# Swaps in a minibinder against Bacillota dUTP diphosphatase

The target is dUTP diphosphatase from Bacillota.

Target sequence: MKLYFAKVKVDAIIPSKRDEDAGYDLYPCFEEGFMQIEPMHTKLVPLGIASAFDSNYVMLLKERGSTGSIGLAQRAGVIDSGYRGEYLAPITNLNEKPLRIVKKDVLSQMEEEEKKQFVLYPYEKAIAQGILLEIPKVEKEEIPYEQLKQIASLRREGRLGSSGK

Starting binder: GGDDFNEEDDEGLTPEQKYAKLKAFLIRLMKILVRLKQLLAETQAALAADPGNKFLQIEVAMLKDHIKKNILRMQKTMRKMAAQ

Folding the sequences together gives this model.
């Protein structure tokens, strides 16, 4: 079985990962010199790629290790196997200042006083990761709650004790 | 990583200056934690109104993970402050 990636935009970076990594690195892909996110606002950051994979799987977008330290909150992103559109990463700015995902050449032209007005994130750095997860095939059945409680478990619903015989 | 805290430029910094930088970073992490808790509370309220919504279920789990990682970063920062 294969995971396919395609560029929706010519400048997109194809996601990659090392064998030991859980997720594929996902990169911003937009034309502007920067993308600005206001405090406590969420923007859909374009990633410039699309995918195809078996219907037994789902691609889940998750934060990268240390992006949280700069106040980038990756919001929930679920990519279904049949989705052929561009990946968009929903990102919330948790800082009091505007956050800019900024291209290297634009960043190098900014004055130091200007830089202090923003929280800056490099455009060239991956902003999220995609984890491909298998979806189990199950037969769903509704049962009465009292019957459900009789199924053996190491966990109980609140203060109820173990099931009776 | 320490993305917003840069350790490679400690040359010429006094212990007091290093402590001040770590304190500023800790305060920033505390503010982020408050905002993460606000987002979690809003999302939990939305999920309570729509309990079968899988998107909201995933969102709650991700926000809880964000909070956990933020607390770990705060703990690491406090240990570095104590070492000054």
């Amino acid at each position: 079985m294969k995971l396919y990636f395609a560029k929706v935009k010519v400048d997109a970076i194809i996601p990659s990962k090392r064998d030991e990594d859980a997720g594929y690195d996902l990169y911003p892909c937009f034309e502007e010199g920067f993308m600005q996110i206001e405090p406590m606002h969420t923007k859909l950051v374009p990633l410039g790629i699309a995918s195809a994979f078996d219907s037994n799987y789902v691609m889940l977008l998750k934060e990268r290790g240390s992006t949280g330290s700069i106040g980038l909150a990756q919001r929930a992103g679920v990519i279904d196997s049949g989705y052929r559109g561009e990946y968009l990463a929903p990102i919330t700015n948790l800082n009091e200042k505007p956050l800019r995902i900024v291209k290297k050449d634009v960043l190098s032209q900014m004055e130091e006083e200007e830089k202090k007005q923003f929280v800056l994130y490099p455009y060239e750095k991956a902003i999220a990761q995609g984890i491909l997860l298998e979806i189990p095939k199950v037969e769903k059945e509704e049962i009465p709650y009292e019957q459900l409680k009789q199924i053996a478990s190491l966990r109980r619903e609140g203060r109820l004790g173990s099931s009776g015989k | 990583g320490g993305d917003d805290f840069n350790e490679e430029d400690d040359e010429g910094l006094t212990p007091e200056q290093k402590y001040a930088k770590l304190k500023a970073f800790l305060i920033r992490l505390m503010k982020i934690l408050v905002r993460l808790k606000q987002l979690l509370a809003e999302t939990q309220a939305a999920l309570a109104a729509d309990p079968g919504n899988k998107f909201l279920q995933i969102e709650v789990a991700m926000l809880k993970d964000h909070i956990k990682k933020n607390i770990l970063r705060m703990q690491k920062t406090m240990r570095k402050m104590a070492a000054q």

Every structure and every effect on binding described here is a computational judgment of a predicted interface, not a measurement.

## 1. R35E + R73F

Together, R35E + R73F are computed to be unfavorable against the starting design. The swaps reverse a charge in the binder's first helix and trade another for an aromatic ring in the second. Neither design settles into a reliable position on the target, so contacts cannot explain the result. The start serves as the current lead.

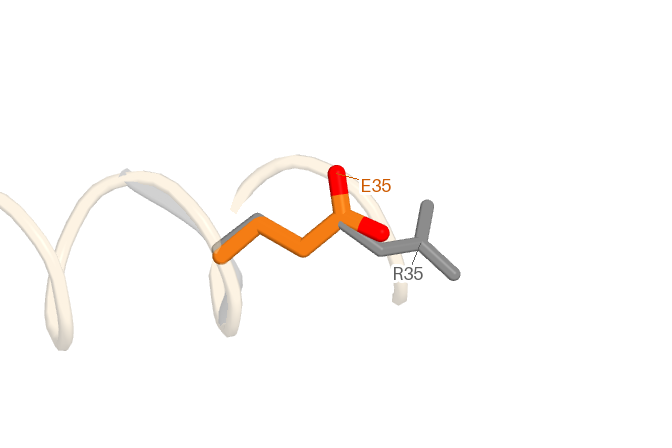
R35E with the old binder laid onto the new pose, the old side chain gray and the new one orange; no target residue, blue in these close-ups, is near enough to draw. Each close-up shows one of several predicted models, with close polar atoms joined by dashes; the text counts only contacts that most of the models share.

## 2. D4E

D4E is computed to be roughly neutral. It lengthens an acidic side chain in the binder's N-terminal loop while preserving the charge. Placement on the target remains uncertain, and Asp4 stays.

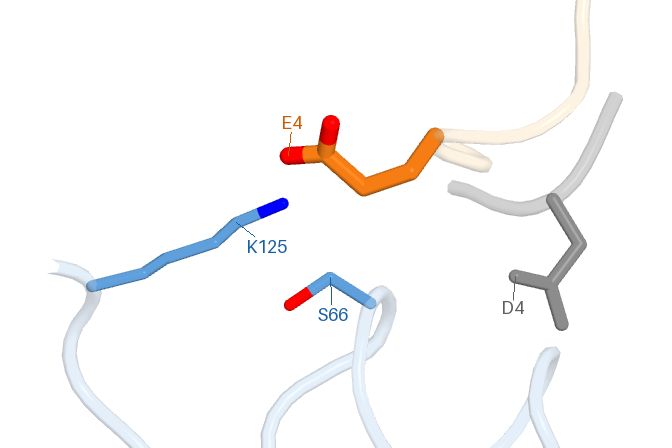
D4E near target Ser66 and Lys125, with the old binder laid onto the new pose.

## 3. I32T

For I32T, the computed effect is unfavorable. Threonine is smaller and more polar than isoleucine and offers less hydrophobic surface on the first helix, but without a trustworthy pose for either design, no lost contact can be identified. The current lead keeps Ile32.

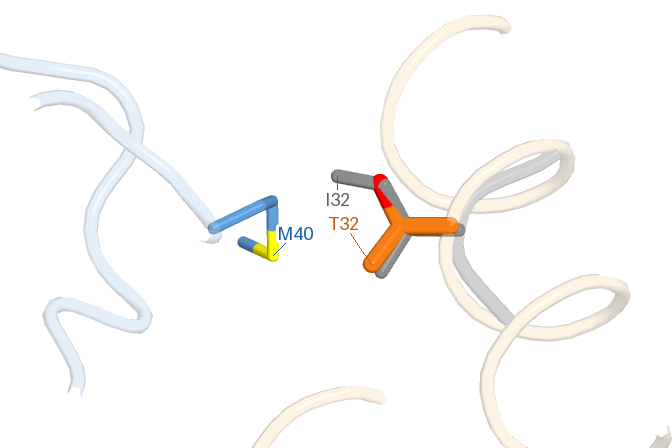
I32T near target Met40, with the old binder laid onto the new pose.

## 4. R28E

The charge reversal R28E, also in the first helix, is computed to be unfavorable. The model cannot place the binder with either residue, which leaves the cause open. Arg28 is retained.

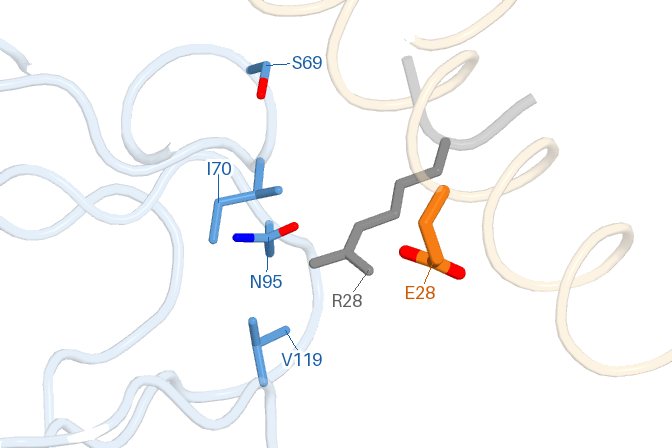
R28E with target Ser69, Ile70, Asn95 and Val119.

## 5. R35Y + M62L

The computation rates R35Y + M62L as unfavorable. An aromatic ring replaces a positive charge on the first helix, and a branched side chain replaces flexible methionine on the second. Docking is still unresolved and the two effects cannot be separated. Both swaps are dropped.

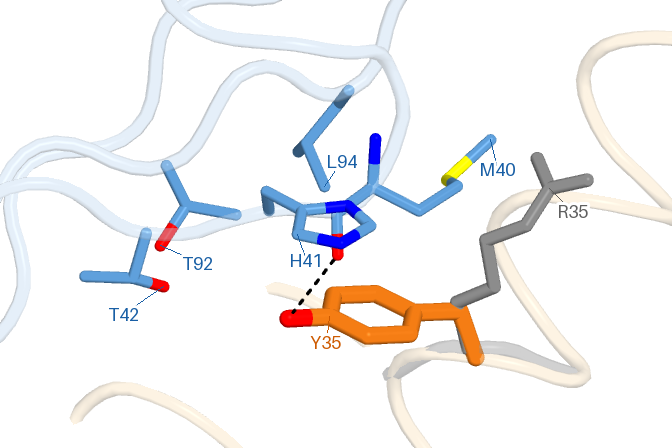
R35Y near target Met40, Thr92 and Leu94, with the old binder laid onto the new pose.

## 6. G2S + F5D

G2S + F5D is computed to be favorable, and this variant becomes the current lead. The binder now takes a defined position on the target, yet neither Ser2 nor Asp5 holds a consistent contact there.

Both lie in the N-terminal loop. Replacing flexible glycine and exchanging a hydrophobic ring for an acid might change how that loop arranges itself, but the contacts do not explain the gain, and neither swap can be credited alone.

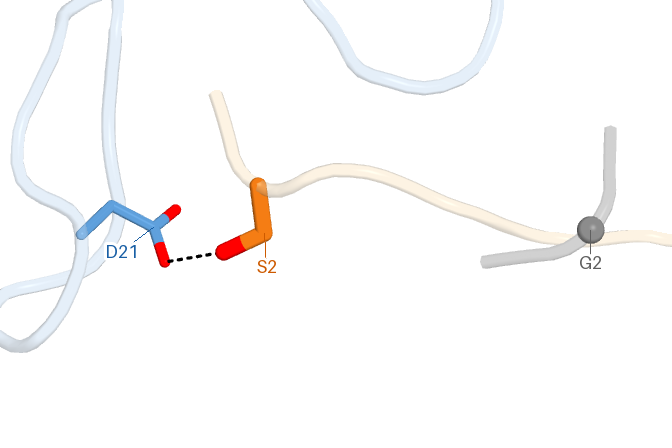
G2S near target Asp21, with the old binder laid onto the new pose.

## 7. K69Q

K69Q comes out as favorable in the computation and joins the current lead. Lys69, on the binder's second helix, only grazes target Glu63, and Gln69 does the same. The lysine forms no salt bridge with that acid, so its charge may have been contributing little. The contacts leave open why a neutral amide does better.

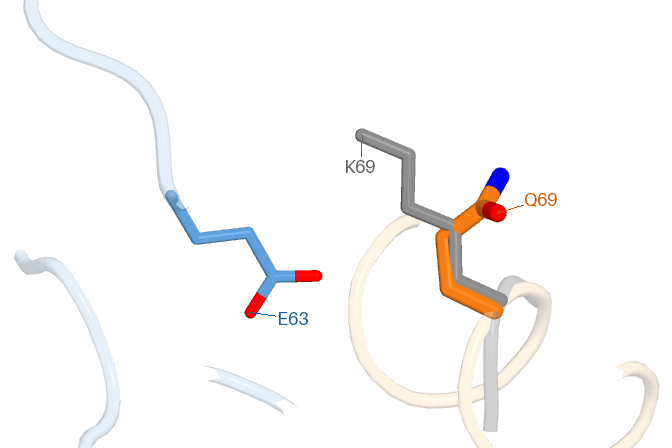
K69Q beside target Glu63.

## 8. L36A

Trimming the first helix with L36A is computed to be favorable, and Ala36 is carried forward. Leu36 rests against target Leu94, whereas alanine only brushes it.

The surrounding interface shifts. Binder Ile32 now leans on target Leu94, Leu39 on target Thr92, and His66 on target Gly68. In exchange, binder Arg35 and His66 lose hydrogen bonds to the backbone of target Leu94 and Gln74, respectively, and binder Arg73 loses its salt bridge to target Glu63. A plausible reading is that the smaller side chain lets both helices seat better, and the new packing outweighs the lost polar bonds.

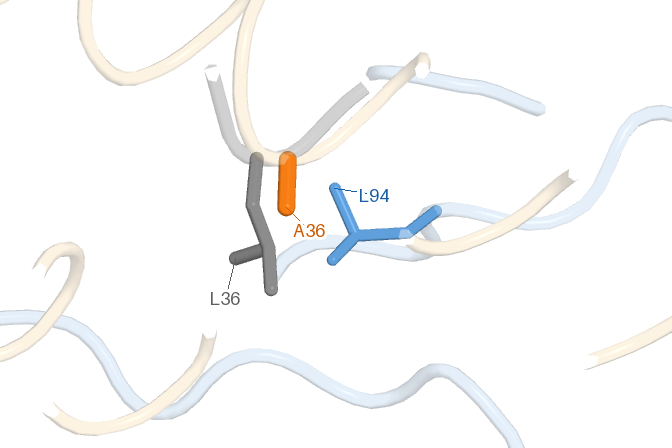
L36A beside target Leu94.

## 9. R35Y

On its own, R35Y is computed to be strongly unfavorable. Binder Arg35 stretches across target Met40, Leu94, Asn95 and Glu96, forming a salt bridge with Glu96. Tyrosine still lies against Met40, Leu94 and Glu96, but gives up the Asn95 contact and the bridge, with no hydrogen bond in return. This suggests that covering the patch is not enough without a polar anchor. Arg35 stays.

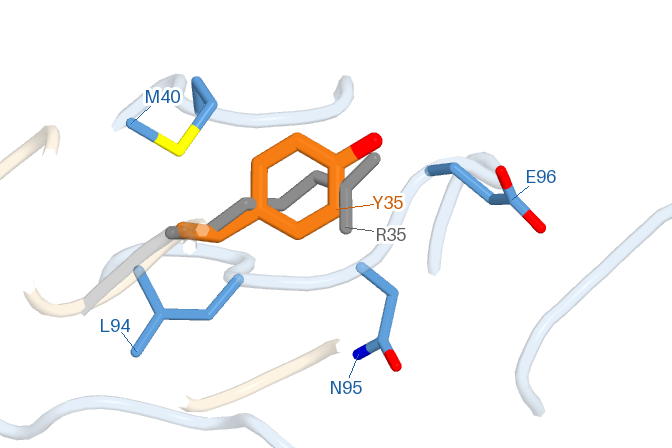
R35Y with target Met40, Leu94, Asn95 and Glu96.

## 10. R35H

With R35H, the computed outcome is essentially unchanged. Histidine touches the same target residues as tyrosine and likewise lacks the salt bridge, but it hydrogen-bonds to the backbone of target Leu94. That bond may make up for the lost charge pair, which would mean that the bridge itself is replaceable. The current lead keeps Arg35.

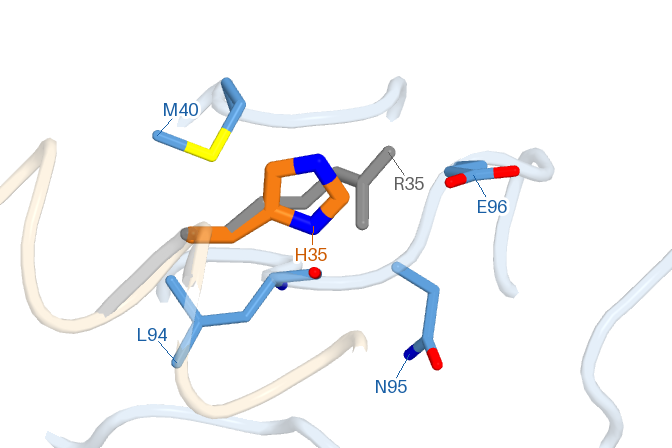
R35H with target Met40, Leu94, Asn95 and Glu96.

## 11. H66R

H66R is computed to be unfavorable by a wide margin. His66, on the binder's second helix, hydrogen-bonds to target Glu63 and nestles against Glu63, Gly68 and Leu94. Arginine keeps these neighbors, reaches Ala73, forms a salt bridge with Glu63 and bonds to the backbone of Gly68 and Leu72.

Elsewhere, binder Asp3 and Arg35 gain hydrogen bonds to the backbone of target Ser66 and Leu94, respectively. However, binder Leu39 comes away from target Arg75 and Thr92, and binder Arg73 loses its bond to the backbone of target Gly65. The longer side chain appears to make its bonds at the expense of the overall fit, so a richer local network can mislead. His66 remains.

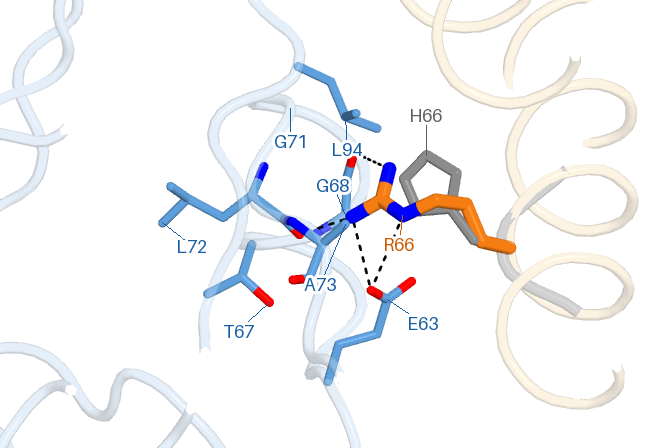
H66R among target Glu63, Gly68, Leu72, Ala73 and Leu94.

## 12. R35V

A strongly unfavorable effect is computed for R35V. The model no longer places the binder reliably, so nothing definite replaces the contacts of Arg35 with target Met40, Leu94, Asn95 and Glu96. Valine is short, has no polar group and is a poorer helix former. Alongside the tyrosine and histidine variants, this suggests that the position needs a side chain able to reach the target and bond to it. The swap is discarded.

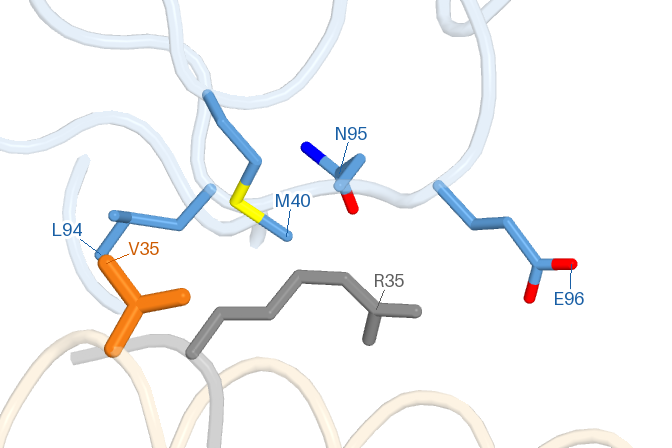
R35V with target Met40, Leu94, Asn95 and Glu96.

## 13. M62Q

The swap M62Q is computed to make little difference. Met62, on the binder's second helix, lies along target Gln74, Arg75 and Ala76. Glutamine, of similar length, instead hydrogen-bonds to the backbone of Gln74 and Arg75. Packing and backbone bonding seem to be about an even trade here, and the current lead retains Met62.

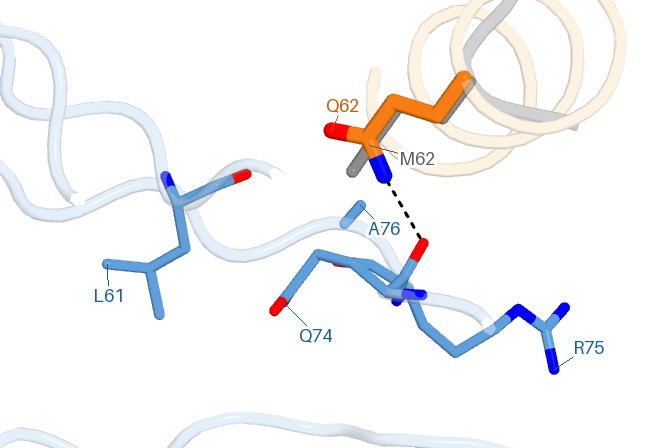
M62Q with target Leu61, Gln74, Arg75 and Ala76.

## 14. E59D

E59D is computed to be favorable and enters the current lead. Glu59, on the binder's second helix, presses against target Arg75 and Ala76 and forms a salt bridge with Arg75. Aspartate gives up the packing, keeps the bridge and adds a hydrogen bond to the backbone of Ala76. Being one methylene shorter probably puts the carboxylate where it can serve both partners.

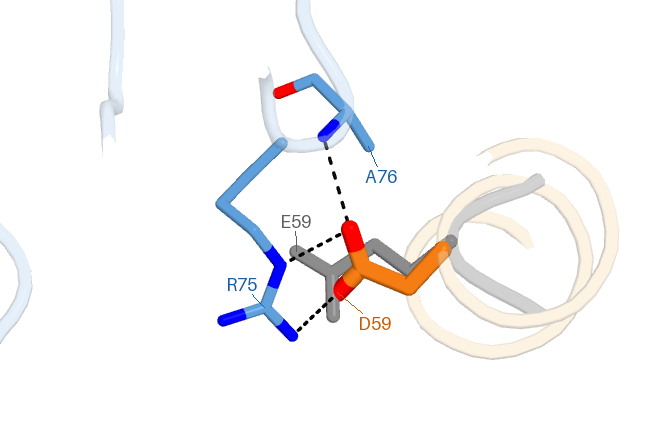
E59D with target Arg75 and Ala76.

## 15. S2G + Q38K

No appreciable change is computed for S2G + Q38K. In the current lead, loop residue Ser2 skims target Arg18 and Asp21, and glycine adds only faint contacts with Asp25 and Arg64. On the first helix, Gln38 just reaches target Met40, while lysine has no lasting partner. Both positions look peripheral, although opposing effects could cancel. Neither swap is kept.

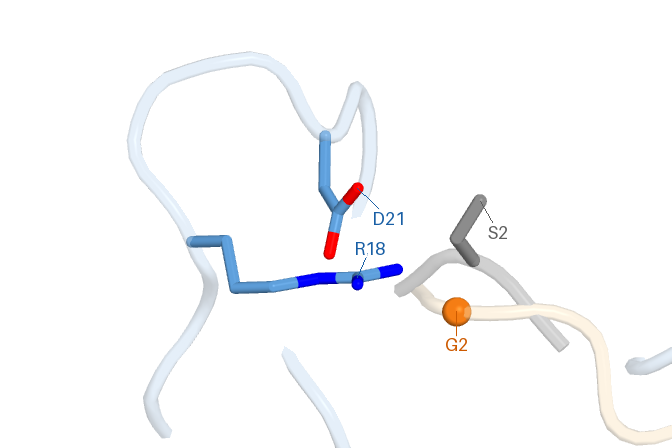
S2G near target Arg18 and Asp21.

## 16. A36L + L39Q

The pair A36L + L39Q is computed to be strongly unfavorable, and the current lead stands. Before the swaps, binder Ala36 lightly touches target Leu94, and Leu39 sits against target Arg75 and Thr92. Afterward, the binder has no dependable pose.

The variant restores the bulk whose removal helped earlier and turns a hydrophobic contact polar. Earlier leads docked with Leu36, which hints that Gln39 contributes to the loss, but it is not tested alone.

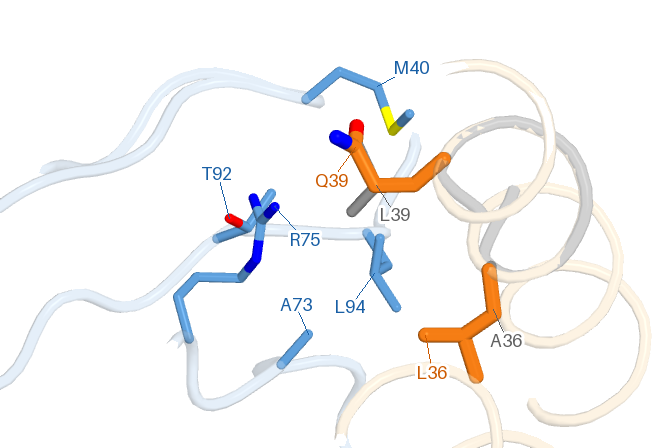
A36L + L39Q with target Met40, Arg75, Thr92 and Leu94, the variant laid onto the earlier design's pose.

## The best design and what the target wants

The best design is the variant from trial 14, carrying G2S + F5D + L36A + E59D + K69Q. It is computed to be far more favorable than the start, and its interface is predicted with confidence.

Final binder: GSDDDNEEDDEGLTPEQKYAKLKAFLIRLMKILVRAKQLLAETQAALAADPGNKFLQIDVAMLKDHIKQNILRMQKTMRKMAAQ

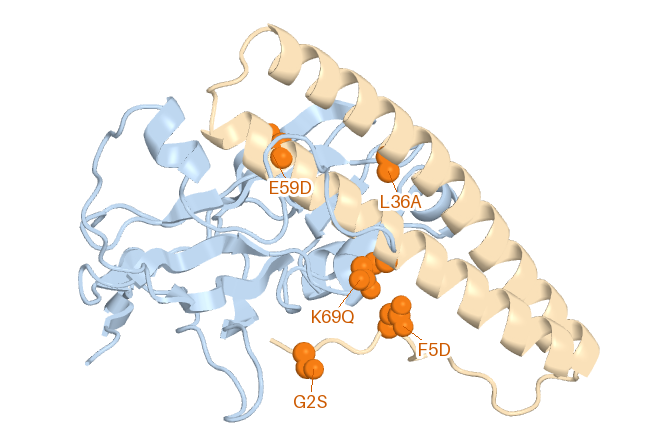
The whole final complex, with the target pale blue, the binder pale orange and the side chains that differ from the start as orange spheres.

On the binder's first helix, the predictions favor hydrophobic Ile32 against target Gly71 and Leu94, and Leu39 against target Arg75 and Thr92, with a small alanine at position 36. Position 35 does best with a side chain that covers target Met40 and Leu94 and also makes a polar bond, either arginine to Glu96 or histidine to the Leu94 backbone.

On the second helix, they favor a short acid at position 59, engaging target Arg75 and the Ala76 backbone, and a compact histidine at 66, bonded to target Glu63. Position 62 accepts methionine or glutamine. At the margins, glutamine is preferred to lysine at 69, and the loop pair Ser2 and Asp5 is favored for reasons the contacts do not reveal.

Other modelled contacts are never varied alone, so their side-chain needs are less certain. Binder Asp3 forms a salt bridge with target Arg64 and hydrogen bonds with Gly65 and Ser66. Binder Lys31 pairs with target Glu96, and Asp65 with target Lys62. Binder Ile58 rests on target Ala76, while Arg73 bonds to the backbone of target Gly65 and lies over Gly68 and Ser69.

The predictions argue against tyrosine or valine at binder position 35, arginine at 66, and leucine at 36, especially together with glutamine at 39. Threonine at 32 and glutamate at 28 are also disfavored, though only in designs with no settled pose. Overall, they favor side chains sized to let both helices sit against the target, even at the cost of a few polar bonds.